User: A tyrosine in a helix of the target, UPF0292 protein AF_0905 from Archaeoglobus fulgidus, meets two loops of an antibody Fv at once. What does the surface around it ask of a binder?

The target sequence is: MEDYKPFFEAIDELKEKSENGWVVVVEGKKDVRSLRAIGVSGEIVVFTGYASTADTLKDRKVIILTDSDAKGMEIEKGLVEALKTYGKIPDVEIKRKIFSNVRKEISKVEEISAFYEKISGIEL

The starting Fv is: VH: EVQLVQSGAEVKKPGSSVKVSCKASGYTFTDYHISWVRQAPGQGLEWMGRIIPIYGKAYYAQKFQGRVTITADESTSTAYMELSSLRSEDTAVYYCAREGHYGKDVYFDYWGQGTLVTVSS VL: NFMLTQPHSVSESPGKTVTISCTRSSGSIDDNYVKWYQQRPGSAPTTVIYEDNQRPSGVPDRFSGSIDSSSNSASLTISGLKTEDEADYYCQSYDSSLVGWVFGGGTKLTVL

A model of the two together, with the target as the first chain:
């Protein structure tokens, strides 16, 4: 029996921050669609390169929400380093909270909406 | 336009070292990682290692660990691969390649022209 | 560390279909995306498949990729073979234990 309360709390925190001007960085367009489906309403930016993405976001509050796999962690690390050059510390904790108890079921941001629907019974 | 231009062919003696350069243009150098791949005559592609220019970290195939050093100079947009203690079986064409981002994947989207390194006595 | 094993060579006639296999030795083929590269003599490789089954812009739709999880393998399928398809083909996947890449041994495709 899985306890999904931390997952739902992380999704709520993500939505609240997005509503309050935090920009979410994702790996691709399918991730954008997934996050919109669960109600993330603020700005979402697709990763295009480390320095270029960081330059776009240098004056913004940033949440990094890349996939919970080796490549997603590599992108996260590189973006954290690139944003440091502008004195910015992005939020990487929401991603950890989202995936920490569900990593056996999903690892990709694009999977979040279908998984949310499955475990909540709410049709999106 | 994205280009990777490598240094010219080299002839080396066994036991020496070679350093091949790879100058990138047409994109922001620290947006992408660079891999090095070699190919001996009539043989397959062999991944040697990679450099992550945004934070200067390199990773190497186990076969080359201890003999290869991969570096990057952000100010000149140039990656380097140095292979030491050369042997005749190191005779190969050496390529640099950019690790391009496509959807959720990464593939080597631009390659240098290749640098022939010949090791002979 | 894992290896990617390919047949050394395959041949087929123009207009026919060929399939080139790529078998992963340990761990799951599903762990990381498979890429396929084409290399003509004297040239650097070019990508024909990424993300297991996607084509870069400009690659003809007669090139297709697939995964067979039960045999722990990927396949490149080329239909409607043309003489210009004669080349070496390599599969590639990411190895997180190396923080790096693994190439298959390569397959020479001859179009007779």
């Amino acid at each position: 029996m899985e306890d999904y309360k931390p997952f739902f709390e992380a999704i709520d925190e993500l939505k609240e921050k997005s509503e309050n001007g935090w920009v979410v960085v994702v790996e691709g367009k399918k991730d954008v669609r997934s996050l919109r489906a669960i109600g993330v309403s603020g700005e979402i930016v697709v990763f295009t390169g480390y320095a270029s993405t960081a330059d776009t976001l240098k004056d913004r509050k940033v949440i990094i929400l890349t996939d919970s796999d080796a490549k997603g962690m590599e992108i996260e690390k590189g973006l954290v380093e690139a944003l440091k050059t502008y004195g910015k510390i992005p939020d990487v904790e929401i991603k950890r909270k989202i995936f920490s108890n569900v990593r056996k079921e999903i690892s990709k941001v694009e999977e979040i909406s279908a998984f949310y629907e499955k475990i909540s019974g709410i049709e999106l | 336009e994205v280009q990777l231009v490598q240094s010219g062919a080299e002839v080396k003696k066994p036991g020496s070292s070679v350093k091949v350069s790879c100058k990138a243009s047409g994109y922001t150098f620290t947006d992408y990682h660079i891999s090095w791949v070699r190919q001996a005559p009539g043989q397959g592609l062999e991944w040697m290692g990679r450099i992550i220019p945004i934070y200067g970290k390199a990773y190497y195939a186990q076969k080359f660990q201890g003999r290869v050093t991969i570096t990057a100079d952000e100010s000149t947009s140039t990656a380097y691969m140095e292979l030491s203690s050369l042997r005749s079986e190191d005779t190969a064409v050496y390529y640099c390649a950019r690790e391009g981002h496509y959807g959720k994947d990464v593939y080597f989207d631009y390659w240098g022209q290749g640098t022939l390194v010949t090791v002979s006595s | 560390n894992f290896m990617l094993t390919q047949p050394h060579s395959v041949s087929e006639s123009p207009g026919k279909t060929v399939t080139i296999s790529c078998t992963r030795s340990s761990g799951s083929i599903d762990d990381n995306y498979v890429k396929w590269y084409q290399q003509r003599p004297g040239s650097a490789p070019t990508t024909v498949i990424y993300e297991d089954n996607q084509r870069p812009s400009g690659v003809p739709d007669r090139f297709s990729g697939s995964i067979d999880s039960s045999s722990n393998s990927a396949s490149l399928t080329i239909s409607g073979l043309k003489t210009e398809d004669e080349a070496d083909y390599y599969c590639q996947s990411y190895d997180s234990s190396l923080v790096g890449w693994v190439f298959g041994g390569g397959t020479k495709l001859t179009v007779l």

Model: That residue is target Tyr50, and the site around it mixes nonpolar and charged side chains. All structures here are models, and every verdict on binding is predicted from a computed interface score, not measured. Numbering runs sequentially along each chain instead of following an antibody scheme.

User: What happens with heavy-chain p.Asp31Trp and p.Val106Gln together?

Model: Heavy-chain Asp31, in CDR-H1, lies against target Gly49 and Ser52, hydrogen-bonding to the Ser52 side chain and the backbone of Tyr50, Ala51 and Ser52. Val106, in CDR-H3, touches target Lys71. The mutant is far inferior by the score, so the start remains the parent sequence. It has no reliable bound position. Losing the aspartate's hydrogen bonds is a plausible cause, but the two edits cannot be separated.

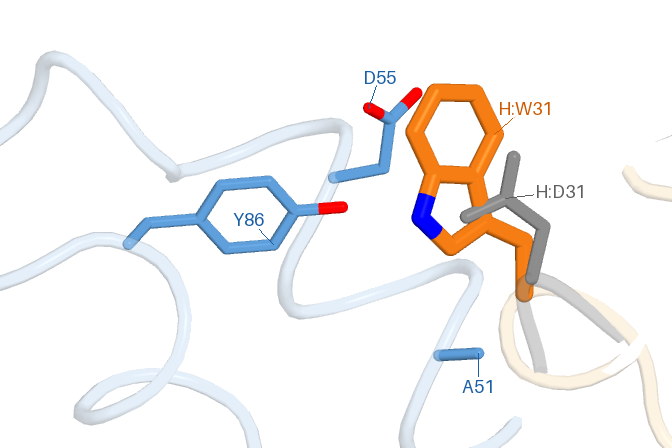
Heavy-chain p.Asp31Trp is shown with the old side chain in gray, the new one in orange, and target Ala51, Asp55 and Tyr86 in blue. Dashes in these pictures mark polar contacts in a single prediction; the text follows the consensus of the predictions, so the two can differ.

User: What about heavy-chain p.Arg50His with p.His101Phe?

Model: Arg50, in CDR-H2, forms a salt bridge with target Glu74, while His101, in CDR-H3, rests on target Phe47. Predicted affinity falls sharply, and the model cannot place the antibody with confidence. Histidine is shorter than arginine and mostly neutral, so the salt bridge probably goes, though either edit could be responsible.

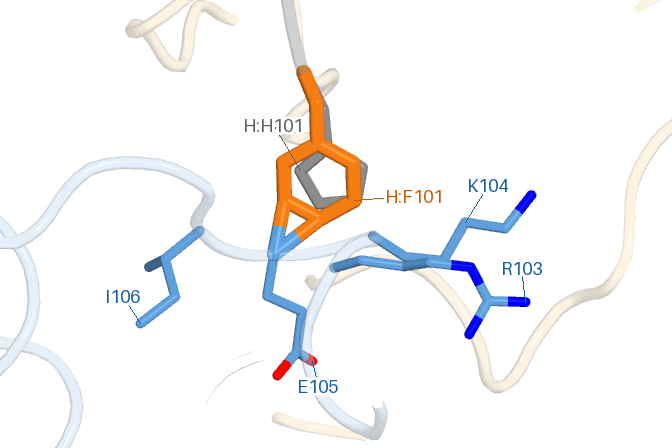
Heavy-chain p.His101Phe is shown with target Arg103, Lys104, Glu105 and Ile106.

User: And heavy-chain p.Lys57Glu with p.His101Tyr?

Model: Lys57, in CDR-H2, has no consistent partner, and His101 touches target Phe47. Predicted binding is improved, and both edits enter the parent sequence. Glu57 forms a salt bridge with target Lys77, and Tyr101 covers target Thr48 as well as Phe47. Elsewhere, light-chain Tyr94 gains a hydrogen bond to target Glu74. Both the complementary charge and the larger ring may help, in unknown proportions.

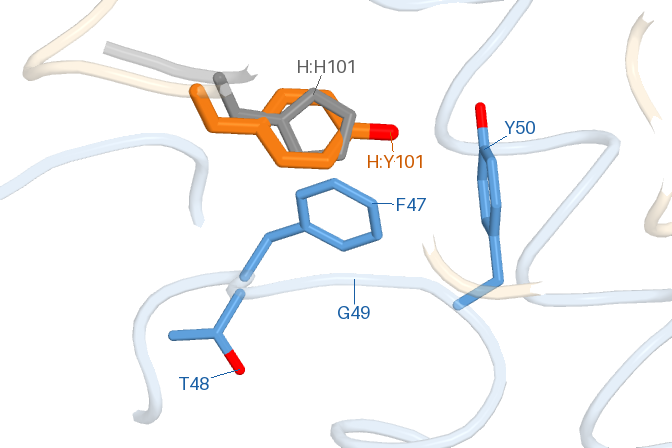
Heavy-chain p.His101Tyr is shown with target Phe47, Thr48, Gly49 and Tyr50.

User: How does heavy-chain p.Tyr55Glu fare?

Model: Tyr55, in CDR-H2, lies on a target helix at Lys77 and Gly78. This mutant is expected to be a weaker binder and is not kept. Glu55 does form a salt bridge with target Lys77 and a hydrogen bond to the Gly78 backbone, but heavy-chain Ile54 leaves target Gly78 and light-chain Tyr94 loses its hydrogen bond. A flat ring probably covers the helix at a glycine better than a carboxylate, which is costly to take out of water.

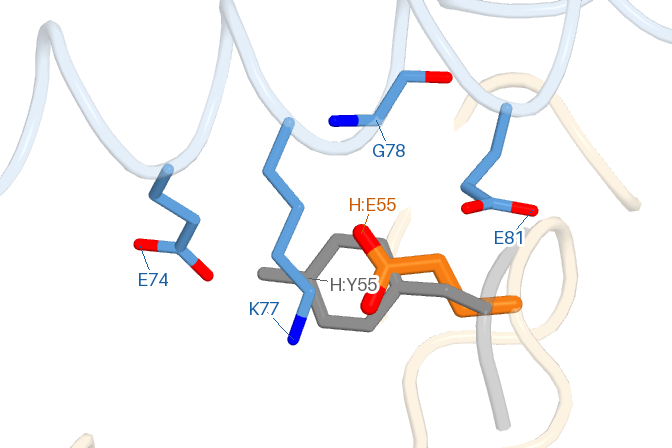
Heavy-chain p.Tyr55Glu is shown with target Glu74, Lys77, Gly78 and Glu81.

User: What does heavy-chain p.Lys104Met do?

Model: Lys104, in CDR-H3, touches target Glu27 and forms salt bridges with target Asp31, Asp67 and Glu110. The edit is computed to be highly unfavorable, and no dependable complex emerges. Methionine has similar reach but no charge, which suggests that this acidic cluster needs a positive partner.

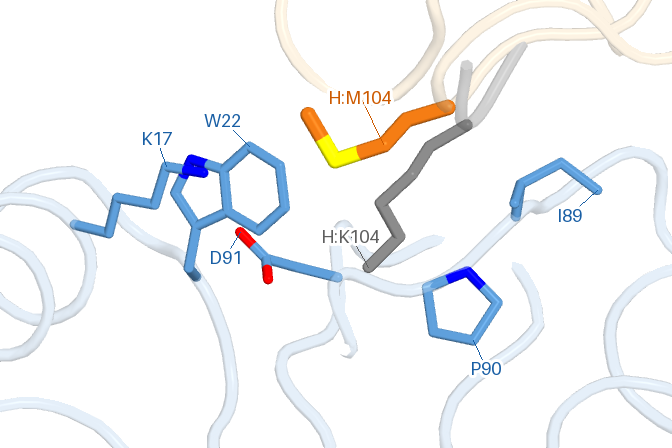
Heavy-chain p.Lys104Met is shown with target Lys17, Trp22, Ile89, Pro90 and Asp91.

User: What about heavy-chain p.Val106Trp?

Model: Val106 contacts only target Lys71. Predicted affinity rises greatly, and the edit joins the parent sequence. Trp106 lies against target Phe47, Tyr50 and Ile75. New hydrogen bonds also link heavy-chain Asp31, Tyr32 and Tyr101 to the target backbone at Tyr50, Thr48 and Glu27, respectively. The broad indole likely fills a hydrophobic patch beyond valine's reach and helps seat the neighboring residues.

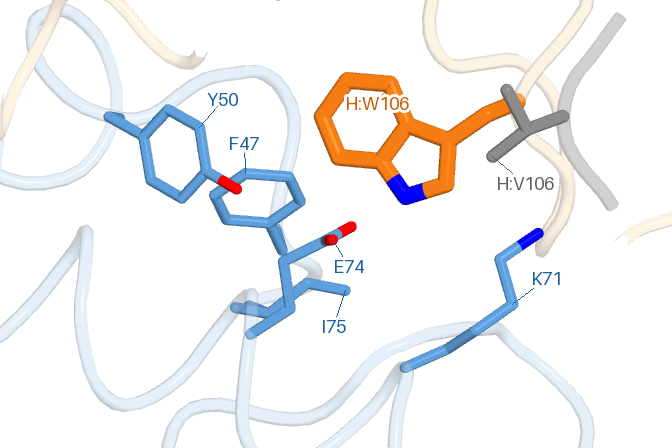
Heavy-chain p.Val106Trp is shown with target Phe47, Tyr50, Lys71, Glu74 and Ile75.

User: And heavy-chain p.Lys104Asp?

Model: In the parent sequence, Lys104 still pairs with target Asp31, Asp67 and Glu110. Predicted binding is greatly reduced, so lysine stays. Asp104 touches target Lys30 and makes a backbone hydrogen bond to target Lys71, but sits near the negative charges of target Asp31 and Glu110. Attraction apparently becomes repulsion. Together with the methionine result, this points to the positive charge as what matters.

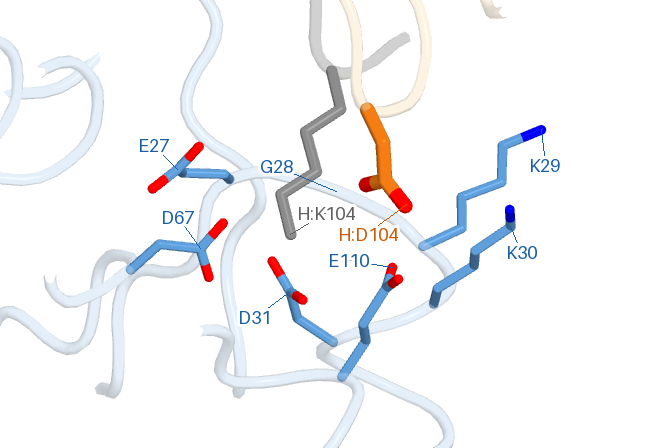
Heavy-chain p.Lys104Asp is shown with target Glu27, Lys30, Asp31, Asp67 and Glu110.

User: How do heavy-chain p.Asp105Trp and p.Trp106Arg do together?

Model: Asp105, in CDR-H3, has a salt bridge to target Lys71, and Trp106 covers target Phe47, Tyr50 and Ile75. The mutant is expected to be a much weaker binder, and its placement on the target is uncertain. It removes a charge pair and puts a charged group where a hydrophobic ring sits in the parent sequence. Either could explain the drop.

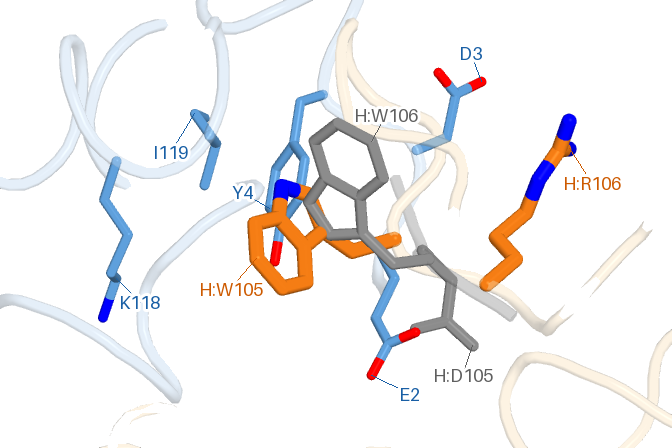
Heavy-chain p.Asp105Trp and p.Trp106Arg are shown with target Glu2, Asp3, Tyr4, Lys118 and Ile119.

User: What happens with heavy-chain p.Tyr101Asp?

Model: Tyr101 now rests on target Phe47 and Ile75 and hydrogen-bonds to the target's Glu27 backbone. By the score, this mutant is far inferior to the parent sequence. There is no trustworthy bound structure to inspect, but a short, charged aspartate presumably cannot replace the ring on that nonpolar surface.

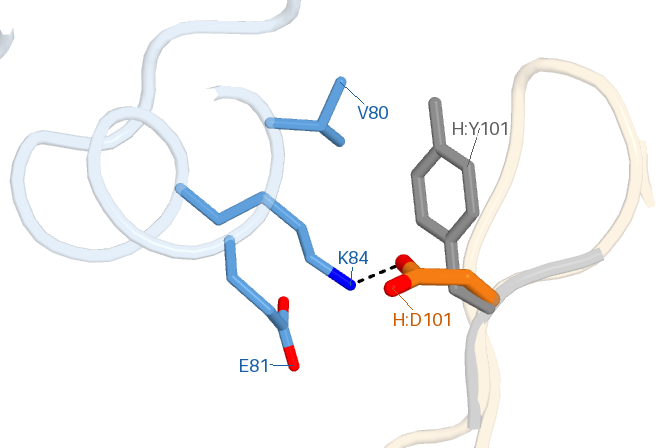
Heavy-chain p.Tyr101Asp is shown with target Val80, Glu81 and Lys84.

User: What about light-chain p.Asn32Asp with p.Val99Tyr?

Model: Asn32, in CDR-L1, only grazes target Lys71, and Val99, in CDR-L3, hardly reaches target Glu74. Predicted binding is slightly improved, and both edits pass into the parent sequence. Asp32 forms a salt bridge with target Lys71, while Tyr99 lies against target Ala70 and Glu74. Heavy-chain Ile52 also gains contact with target Tyr50, and light-chain Tyr94 hydrogen-bonds to target Glu74. The small gain could come from charge pairing, added packing or both.

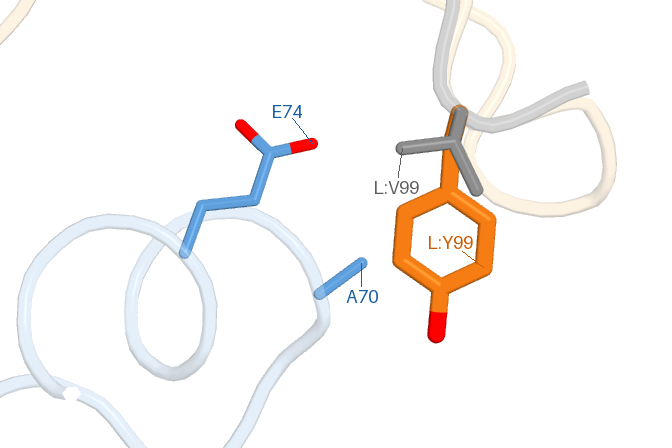
Light-chain p.Val99Tyr is shown with target Ala70 and Glu74.

User: And light-chain p.Tyr99Ser?

Model: Tyr99 covers target Ala70 and Glu74. Predicted binding is essentially unchanged, and the parent sequence keeps tyrosine. Ser99 merely brushes target Glu74, so the ring's contacts seem to add little. That hints that light-chain Asp32 supplies the preceding gain, although that edit is not tested alone.

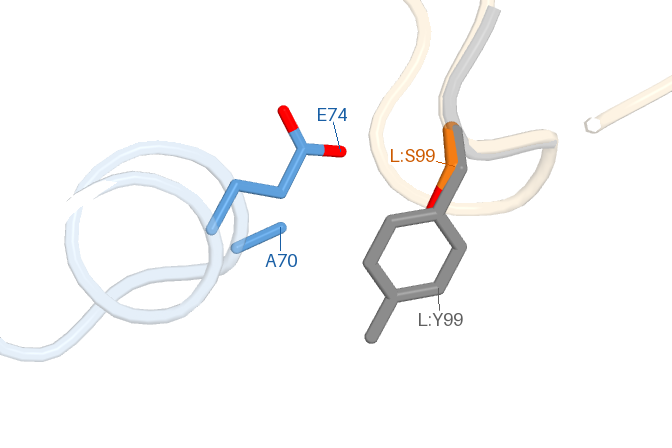
Light-chain p.Tyr99Ser is shown with target Ala70 and Glu74.

User: What do heavy-chain p.Thr30Ile and p.Asp31Val do?

Model: In CDR-H1, Thr30 makes glancing contact with target Tyr50 and Ala51, while Asp31 hydrogen-bonds along target Tyr50 to Ser52. The pair is computed to be strongly unfavorable. Ile30 finds no lasting contact, and Val31 touches target Tyr50 and Ala51 without hydrogen bonds. Heavy-chain Tyr32 also loses its bond to target Thr48. The aspartate probably caps exposed backbone amides at the start of a helix, which valine cannot do, though the edit at position 30 may contribute.

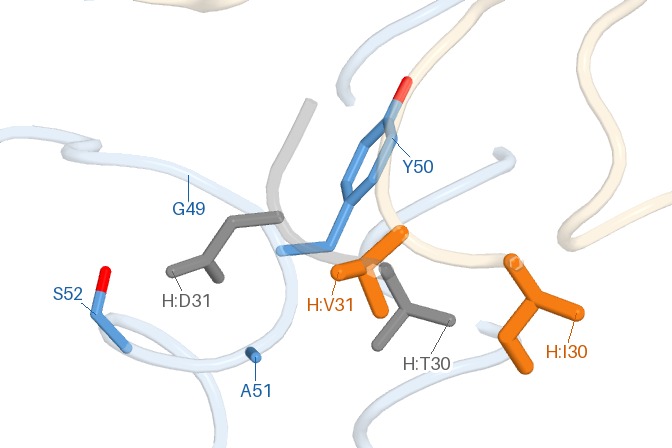
Heavy-chain p.Thr30Ile and p.Asp31Val are shown with target Gly49, Tyr50, Ala51 and Ser52.

User: How about heavy-chain p.Asp31Ser with light-chain p.Asp32Asn?

Model: Heavy-chain Asp31 holds that same stretch of target backbone, and light-chain Asp32 pairs with target Lys71. Predicted affinity falls steeply, and the model settles on no convincing arrangement. The light-chain edit only undoes part of a slight gain, so the heavy-chain edit is the likelier cause. Serine can form hydrogen bonds, but may lack the reach and charge needed here.

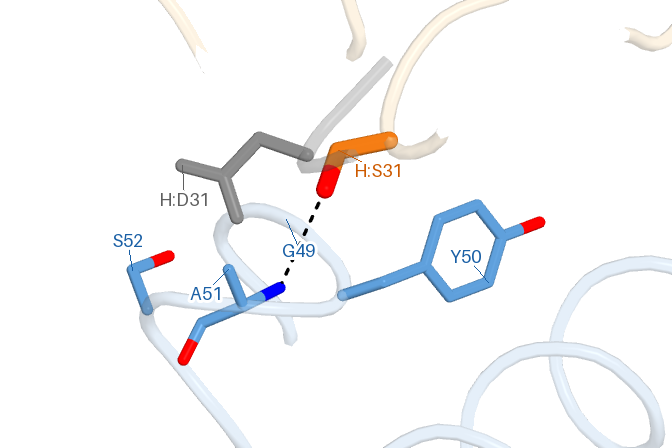
Heavy-chain p.Asp31Ser is shown with target Gly49, Tyr50, Ala51 and Ser52.

User: What does heavy-chain p.Tyr32His do?

Model: Tyr32, in CDR-H1, hydrogen-bonds to the backbone of target Thr48. The mutant is slightly inferior by the score and is not kept. His32 preserves that bond, and light-chain Asp32 adds packing against target Lys71, so the contacts do not explain the small loss.

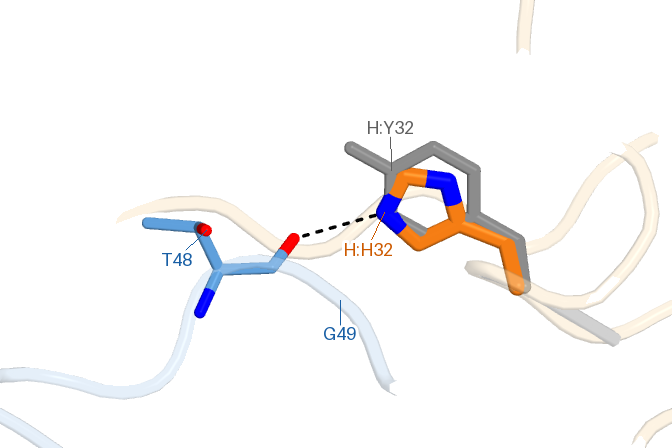
Heavy-chain p.Tyr32His is shown with target Thr48 and Gly49.

User: Which design comes out best overall?

Model: It carries heavy-chain p.Lys57Glu, p.His101Tyr and p.Val106Trp, with light-chain p.Asn32Asp and p.Val99Tyr. It is expected to be a much stronger binder than the start, and its interface is modeled with confidence.

Its sequence is: VH: EVQLVQSGAEVKKPGSSVKVSCKASGYTFTDYHISWVRQAPGQGLEWMGRIIPIYGEAYYAQKFQGRVTITADESTSTAYMELSSLRSEDTAVYYCAREGYYGKDWYFDYWGQGTLVTVSS VL: NFMLTQPHSVSESPGKTVTISCTRSSGSIDDDYVKWYQQRPGSAPTTVIYEDNQRPSGVPDRFSGSIDSSSNSASLTISGLKTEDEADYYCQSYDSSLYGWVFGGGTKLTVL

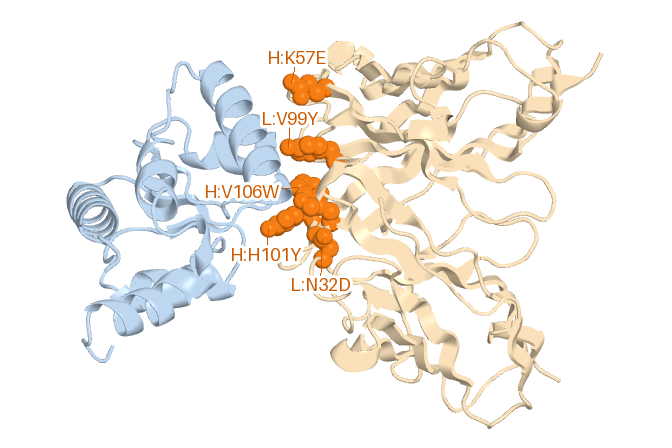
The whole final complex is shown with the target in pale blue, the binder in pale orange, and side chains that differ from the start as orange spheres.

User: So what does this target want from a binder?

Model: The predictions favor an aromatic center flanked by matched charges. Heavy-chain Trp106 and Tyr101 together cover target Phe47, Tyr50 and Ile75, and heavy-chain Lys104 supplies a positive charge to target Asp31, Asp67 and Glu110. Single edits support all three, as well as a ring at heavy-chain position 55. Aspartate appears preferred at heavy-chain position 31 for its hydrogen bonds to the target backbone, though that evidence comes from paired edits.

With less certainty, the predictions favor heavy-chain Arg50 opposite target Glu74, heavy-chain Glu57 opposite target Lys77, and heavy-chain Asp105 and light-chain Asp32 beside target Lys71. Light-chain position 99 accepts tyrosine or serine about equally. The models argue against neutralizing or reversing the charge of heavy-chain Lys104, giving up the hydrogen bonds of heavy-chain Asp31, or trading the heavy-chain contact rings for charged side chains, even when a new salt bridge results.